The starting design is an antibody Fv directed at a PilZ domain-containing protein from Nitrospirota.

Target sequence: MIECREHPRIPLELQVFFSTAGHTEIREGTTFDISAGGCAVTSSTPVNPGAGVRLLIRATDLGSPITVHAASVRWARYGEFGVEFLNLTDLDRSRLSRLLHVVAPRSSPRN

Starting design: VH: QVQLVQSGAEVKKPGASVKVSCKAFGYTFTNSYIHWVRQAPGQGLEWVGWIDAGNGNTNYAQKFQGRVTMTRDTSISTAYMELSRLRSDDTAVYYCAREIKGDLRVDIWGQGTMVTVSS VL: DIQMTQSPSSVSASVGDRVTIACRASESVSFLLNWYQQRPGKAPQLLIYAADNLQSGVPSRFSGSGSGTDFTLTINSLQPEDFATYYCQQSDSAPVTFGGGTKLEIK

In silico complex, binder last:
Amino acid sequence: MIECREHPRIPLELQVFFSTAGHTEIREGTTFDISAGGCAVTSSTPVNPGAGVRLLIRATDLGSPITVHAASVRWARYGEFGVEFLNLTDLDRSRLSRLLHVVAPRSSPRN
Amino acid sequence: QVQLVQSGAEVKKPGASVKVSCKAFGYTFTNSYIHWVRQAPGQGLEWVGWIDAGNGNTNYAQKFQGRVTMTRDTSISTAYMELSRLRSDDTAVYYCAREIKGDLRVDIWGQGTMVTVSS
Amino acid sequence: DIQMTQSPSSVSASVGDRVTIACRASESVSFLLNWYQQRPGKAPQLLIYAADNLQSGVPSRFSGSGSGTDFTLTINSLQPEDFATYYCQQSDSAPVTFGGGTKLEIK
Repeated sequence: MIECREHPRIPLELQVFFSTAGHTEIREGTTFDISAGGCAVTSSTPVNPGAGVRLLIRATDLGSPITVHAASVRWARYGEFGVEFLNLTDLDRSRLSRLLHVVAPRSSPRN
Repeated sequence: QVQLVQSGAEVKKPGASVKVSCKAFGYTFTNSYIHWVRQAPGQGLEWVGWIDAGNGNTNYAQKFQGRVTMTRDTSISTAYMELSRLRSDDTAVYYCAREIKGDLRVDIWGQGTMVTVSS
Repeated sequence: DIQMTQSPSSVSASVGDRVTIACRASESVSFLLNWYQQRPGKAPQLLIYAADNLQSGVPSRFSGSGSGTDFTLTINSLQPEDFATYYCQQSDSAPVTFGGGTKLEIK
């Protein structure tokens, strides 16, 4: 069984900037879903499963970005990748939780 | 109810083209890939390609490059696969199947469309 | 292209038996391996996704295991409706590829 954190995944397109651990180059992508424990990203930059990444997610027009200090690439294919969040501050975790609560679809099908 | 409904069976001569439609119901069509998979009589499953229903990007198996075109019409939640320069070994049931982005599974399949190519 | 090899190609078994079907990838597909059941004249139906996750509505007698290159589908206590053809499928990379199938027949 794959590790499952039982976090609802919300279809949500947010601008994201990321880098692989230990490297300075900043790459851009767009999320296509996000949860309390991870997100999935479209990007032209290839990444490998198991790679460590840092992510900066532009969550709102008015707030600071959400910083994910450590995440692990869980899968990568078709110019997309999914990550599991490993390290967020309590503040960023709260911001993420609030974002997901506000934007959760009220009647939209997700599956 | 989530489902994919395909167009009806086709009989074609070698050299012709066929276009199969696949209409999606009960979910957000643009949040999915539509895979096309064929099965010749008595044979296994063969992937033809996919289309991203949201942006229209495609990915085709090498053996179909230059002969297959996949398109979609988001206003009617319908995907299409057109196969040209048909030959007898293209005789197969053609399935469309959806994959919701990020779900990592192809979970809903159409009923299949029999395409018969004979002289 | 990633080649998927299923074994056995066919198996005869009785109701109540335990059956194991193997799938080997020519290179690692991580956990991105799905299993399908196809009854005669019907479209394939998803059983297991991402190696070991049971699809909603699929009986718990079905299970999957493995990662990397070696994967197994297990059917415990076979039922009459389980006599079908089974396919594995990698979704790690394009082109998406299927195993050759395993036909499960009643003994």

Every structure here is modelled, and every verdict on binding is a prediction rather than a measurement. Binder residues carry H: for the heavy chain or L: for the light chain, and target residues have no prefix. Numbering is sequential along each chain.

The Fv sits mainly against the target's strands. H:Y33 and H:W50 rest against loop residue Y78, and H:Y33 hydrogen-bonds to E80. In CDR-H3, H:E99 and H:D103 form salt bridges with R77 and R9 respectively, H:K101 lies against F32, the H:G102 backbone bonds to R9, and H:L104 meets W75. The light chain adds L:F31 against R74 and a backbone hydrogen bond between L:S91 and R77.

## Mutant 1: H:W50M + L:A50M

H:W50 in CDR-H2 rests on Y78, while L:A50 in CDR-L2 has no consistent partner. From what the model says, the pair likely has no effect on binding, and the starting design remains the incumbent.

H:M50 still covers Y78, L:M50 finds no lasting contact, and L:L32 now meets W75. A long nonpolar side chain may be able to stand in for tryptophan, at least in this pairing.

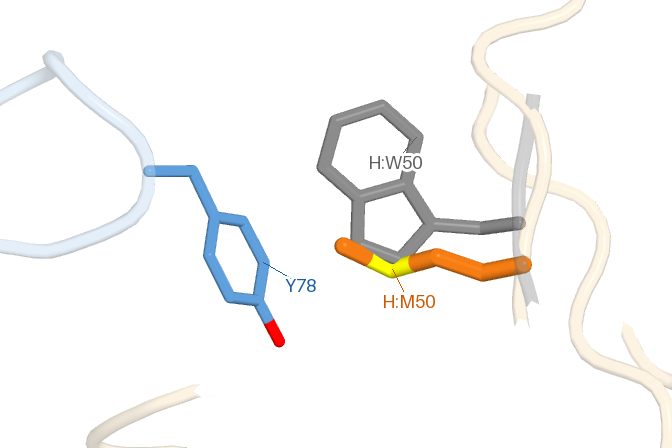
H:W50M beside Y78, with the old side chain gray, the new one orange and the target blue. Each close-up shows one of several predicted models, with close polar atoms joined by dashes; a bond that most other predictions lack is treated as absent in the text.

## Mutant 2: H:W50Y

The same tryptophan on Y78 becomes a smaller aromatic residue. This seems to hurt predicted binding, and the incumbent stays.

The mutant has no reliable pose, so contacts cannot explain the loss. An aromatic ring alone is apparently not enough here.

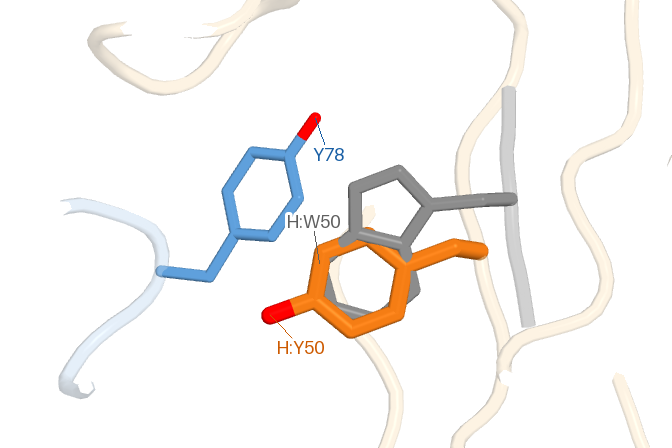
H:W50Y beside Y78.

## Mutant 3: H:K101R + L:S91T

H:K101 lies against F32, and L:S91 in CDR-L3 has a backbone hydrogen bond with R77. Provided both substitutions are present, the binder's hold is expected to tighten. This mutant becomes the incumbent.

H:R101 keeps F32 and adds a salt bridge to E80, plausibly through arginine's longer reach. L:T91 keeps the backbone bond and gains a further hydrogen bond to R77. Either substitution, or both, could account for the gain.

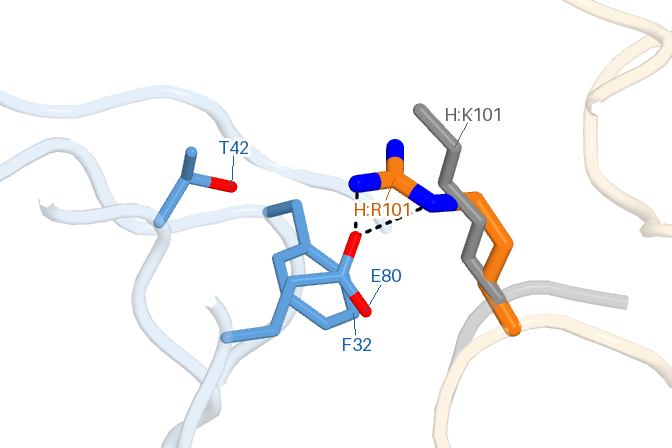
H:K101R with F32, T42 and E80.

## Mutant 4: H:G102L

Leucine replaces the CDR-H3 glycine whose backbone bonds to R9. Taken on its own, H:G102L appears to strongly disfavor binding in the model, so glycine stays.

No dependable pose emerges. The loop may lack room for a side chain here, or may need a backbone shape that glycine adopts most easily.

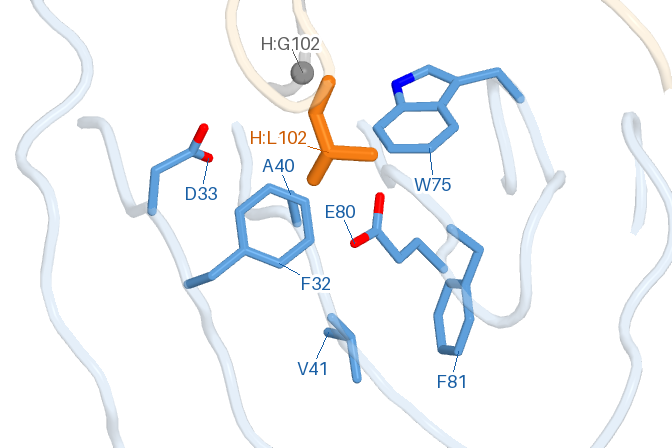
H:G102L laid onto the incumbent's pose, with target residues including F32, D33 and W75.

## Mutant 5: H:R101E + L:A50R

H:R101 contacts F32 and pairs with E80, while L:A50 only grazes M1. From what the model says, these substitutions likely diminish binding greatly, and neither is kept.

The pose is too uncertain to read. Glutamate would trade attraction to E80 for repulsion, a plausible cause, but L:R50 may also contribute.

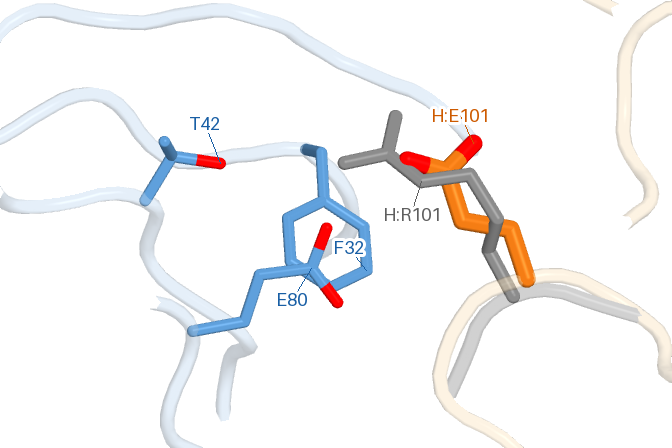
H:R101E laid onto the incumbent's pose, with F32, T42 and E80.

## Mutant 6: H:N31R

H:N31 in CDR-H1 makes no stable contact with the target. Arginine here seems to help predicted binding, and it joins the incumbent.

H:R31 lies against P11. The benefit probably comes from a long side chain reaching surface that asparagine leaves uncovered.

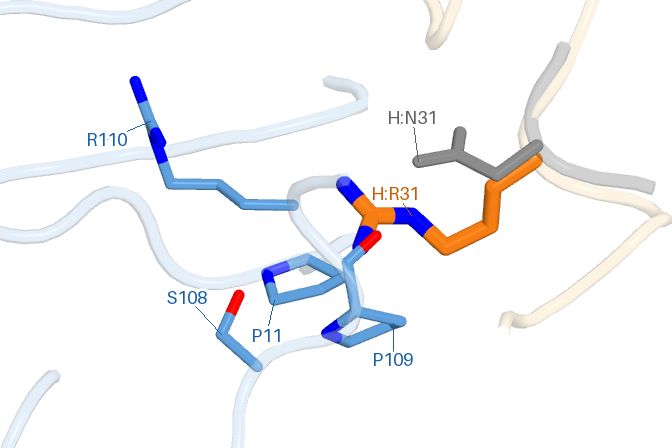
H:N31R with P11, S108, P109 and R110.

## Mutant 7: H:R31K + L:S93I

H:R31 rests on P11, and L:S93 in CDR-L3 brushes Y78. With both substitutions present, the hold is predicted to loosen, so the incumbent stands.

H:K31 scarcely reaches P11, and L:I93 has no steady partner. Hydrogen bonds gained from H:W50 to Y78 and from the H:G102 backbone to R9 do not compensate. Arginine's flat end group may cover proline better than lysine's tip does, though the light-chain change could share the blame.

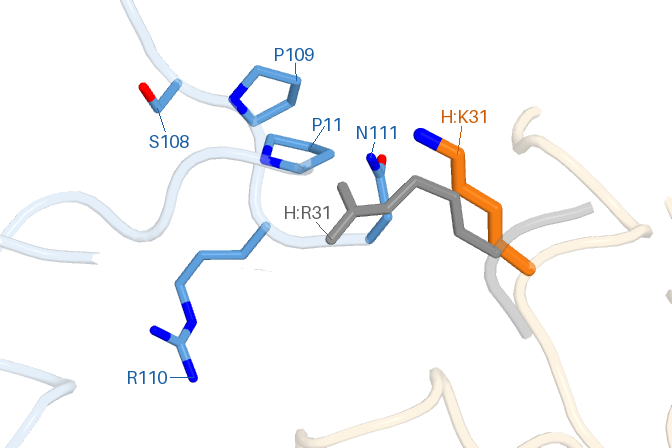
H:R31K with P11 and S108 through N111.

## Mutant 8: H:D103E

In the incumbent, H:D103 of CDR-H3 only skims R110 and N111 at the target's tail. Taken on its own, H:D103E appears binding-neutral in the model, and aspartate stays.

H:E103 lightly touches R9 instead. Both acids offer the same charge to an arginine-rich area, which may be why length matters little.

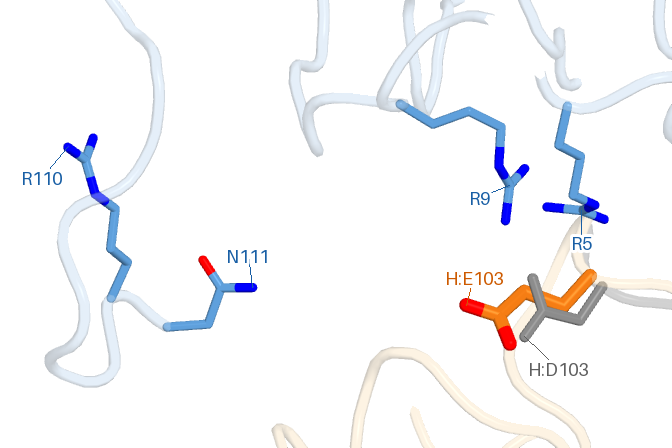
H:D103E with R5, R9, R110 and N111.

## Mutant 9: H:Y33W

H:Y33 in CDR-H1 sits against Y78 and hydrogen-bonds to E80. The model suggests that tryptophan likely leaves binding unchanged, so tyrosine is retained.

The pose shifts, and H:W33 presses on Y78 and E80 without the hydrogen bond. Backbone bonds appear between H:G102 and R9 and between L:T91 and Y78, while H:D52 no longer sits close to E80. These changes may offset the lost bond.

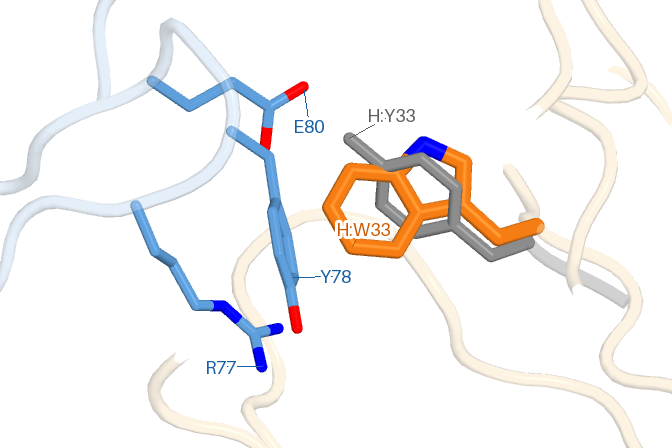
H:Y33W with R77, Y78 and E80.

## Mutant 10: H:W50S

Small, polar serine replaces the tryptophan against Y78. The substitution seems to hurt computed binding and is dropped.

H:S50 makes no lasting target contact. Together with the methionine and tyrosine mutants, this suggests that Y78 prefers a sizeable, mostly nonpolar neighbour of suitable shape.

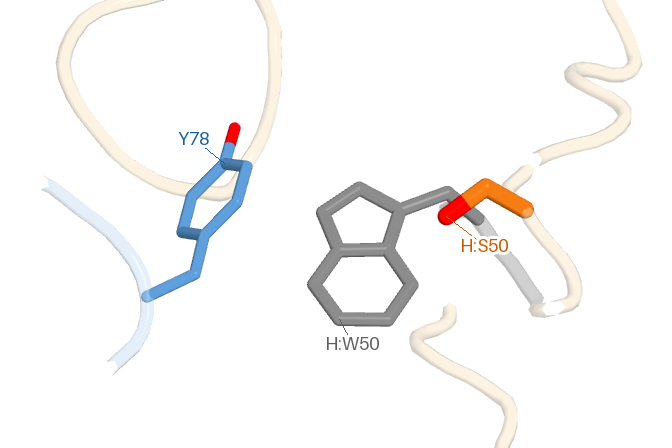
H:W50S beside Y78.

## Mutant 11: H:D52L

H:D52 in CDR-H2 lies close to E80, which is also negatively charged. Provided leucine takes its place, the modelled hold tightens, making this the new incumbent.

H:L52 only grazes E80. H:Y33 now settles against E80, while H:R101 loses a hydrogen bond to T42. Since leucine adds so little contact, relief of charge repulsion is the likely reason.

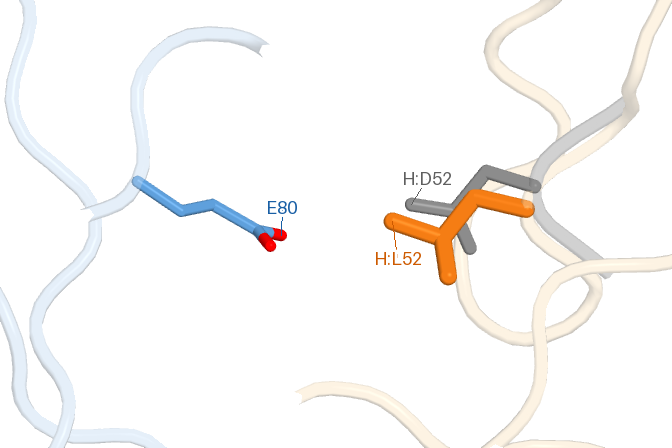
H:D52L beside E80.

## Mutant 12: H:R98Y + L:N53F

H:R98 at the base of CDR-H3 brushes N111, and L:N53 in CDR-L2 brushes E3. Taken together, the substitutions appear to disfavor binding in the model, and neither is carried forward.

Neither aromatic ring finds a consistent partner. Such faint lost contacts explain little, and the two effects cannot be separated.

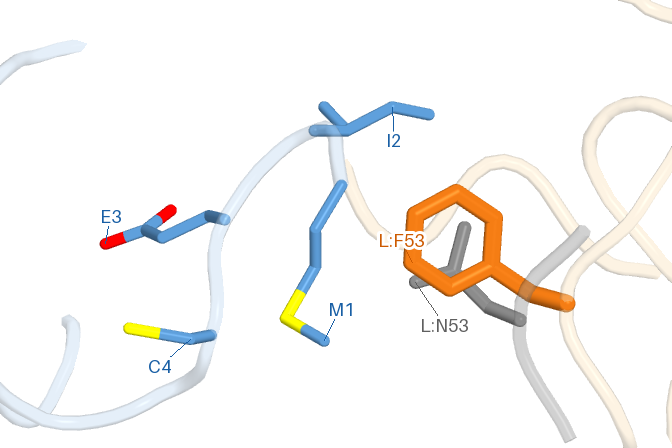
L:N53F with M1, I2, E3 and C4.

## Mutant 13: H:G102T

Threonine replaces the glycine that bonds to R9 through its backbone. From what the model says, this likely diminishes binding, so the incumbent remains.

H:T102 meets F32 and W75 and hydrogen-bonds to D33, but the R9 bond is gone, as is the packing of H:Y33 against E80. As with leucine, a side chain here may disturb how the loop sits, at a cost that new contacts do not repay.

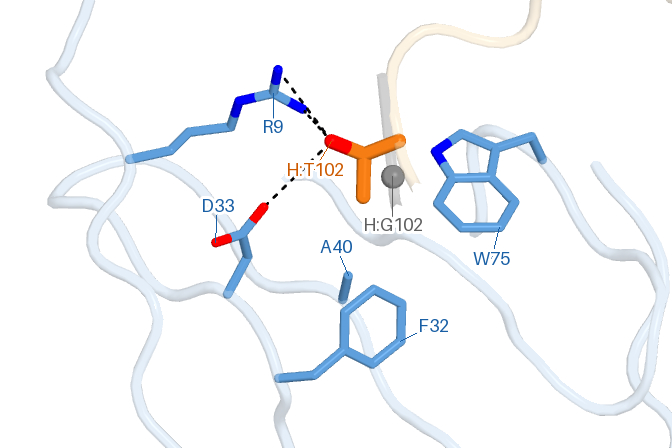
H:G102T with R9, F32, D33, A40 and W75.

## Mutant 14: H:L52N

H:L52, in light contact with E80, becomes polar asparagine. The change seems not to matter for predicted binding, and leucine stays.

H:N52 touches E80 just as lightly. H:R101 regains its bond to T42, and H:Y33 loses its packing against E80. Asparagine resembles aspartate without the charge, so the tie supports charge removal as the source of the earlier gain.

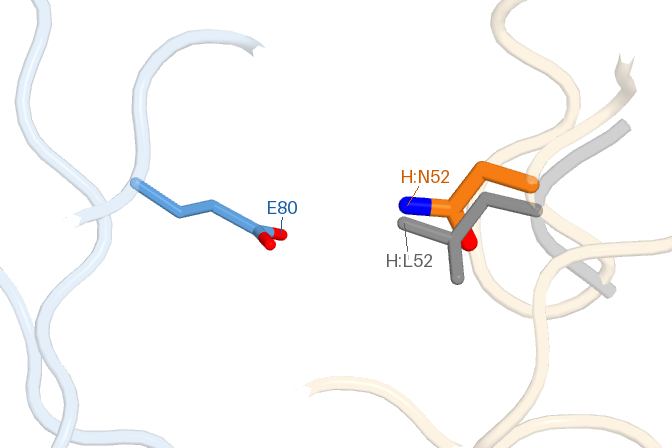
H:L52N beside E80.

## Mutant 15: L:D92I

L:D92 in CDR-L3 skims A76 and R77. With isoleucine present, the hold is expected to stay about the same, and the incumbent is unchanged.

L:I92 makes the same marginal contacts, suggesting that neither side chain contributes much.

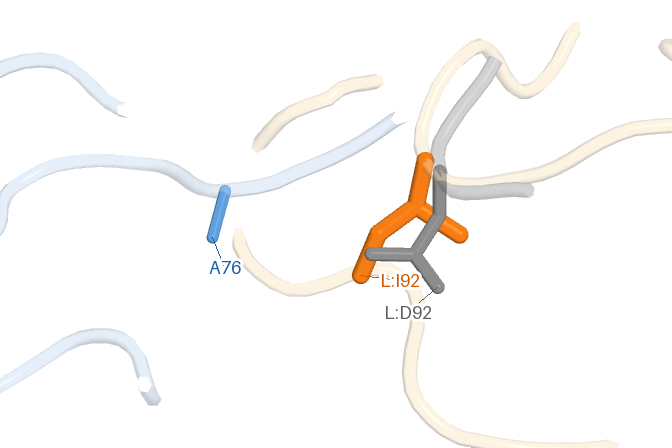
L:D92I beside A76.

## The final design and what the target wants

The best design overall is mutant 11, which carries H:N31R + H:D52L + H:K101R + L:S91T. It is predicted to bind far better than the start, and its interface is modelled with confidence.

Final design: VH: QVQLVQSGAEVKKPGASVKVSCKAFGYTFTRSYIHWVRQAPGQGLEWVGWILAGNGNTNYAQKFQGRVTMTRDTSISTAYMELSRLRSDDTAVYYCAREIRGDLRVDIWGQGTMVTVSS VL: DIQMTQSPSSVSASVGDRVTIACRASESVSFLLNWYQQRPGKAPQLLIYAADNLQSGVPSRFSGSGSGTDFTLTINSLQPEDFATYYCQQTDSAPVTFGGGTKLEIK

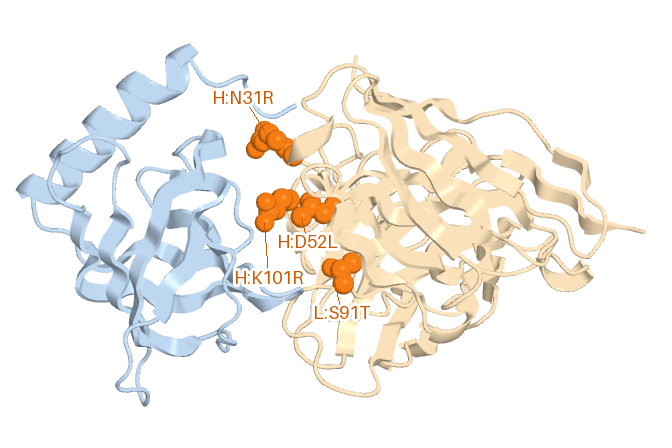
The final complex, with the target pale blue, the binder pale orange and side chains that differ from the start as orange spheres.

The predictions favor a binder that covers the target's aromatic residues and complements the charges beside them. H:Y33 and H:W50 cover Y78, H:R101 covers F32, and H:L104 shares W75 with L:F31, which also reaches M1, I2 and R74. H:E99 and L:T91 engage R77, while H:D103 bridges to R9 and R110. H:E99, H:L104 and L:F31 are never varied, so their importance is inferred from contacts alone.

Around E80, the favored arrangement is an uncharged residue at H:52 and arginine at H:101, whose gain is seen only together with L:T91. Arginine also suits H:31, where it lies against P11 and R110 despite the latter's like charge. H:33 accepts tyrosine or tryptophan, H:103 either acid, and L:92 aspartate or isoleucine. H:50 prefers tryptophan, with methionine a possible substitute.

The predictions argue against serine or tyrosine at H:50 and against replacing glycine at H:102. Less certainly, because these come only in pairs, they also disfavor H:R101E + L:A50R, H:R31K + L:S93I, and aromatic rings at H:98 and L:53.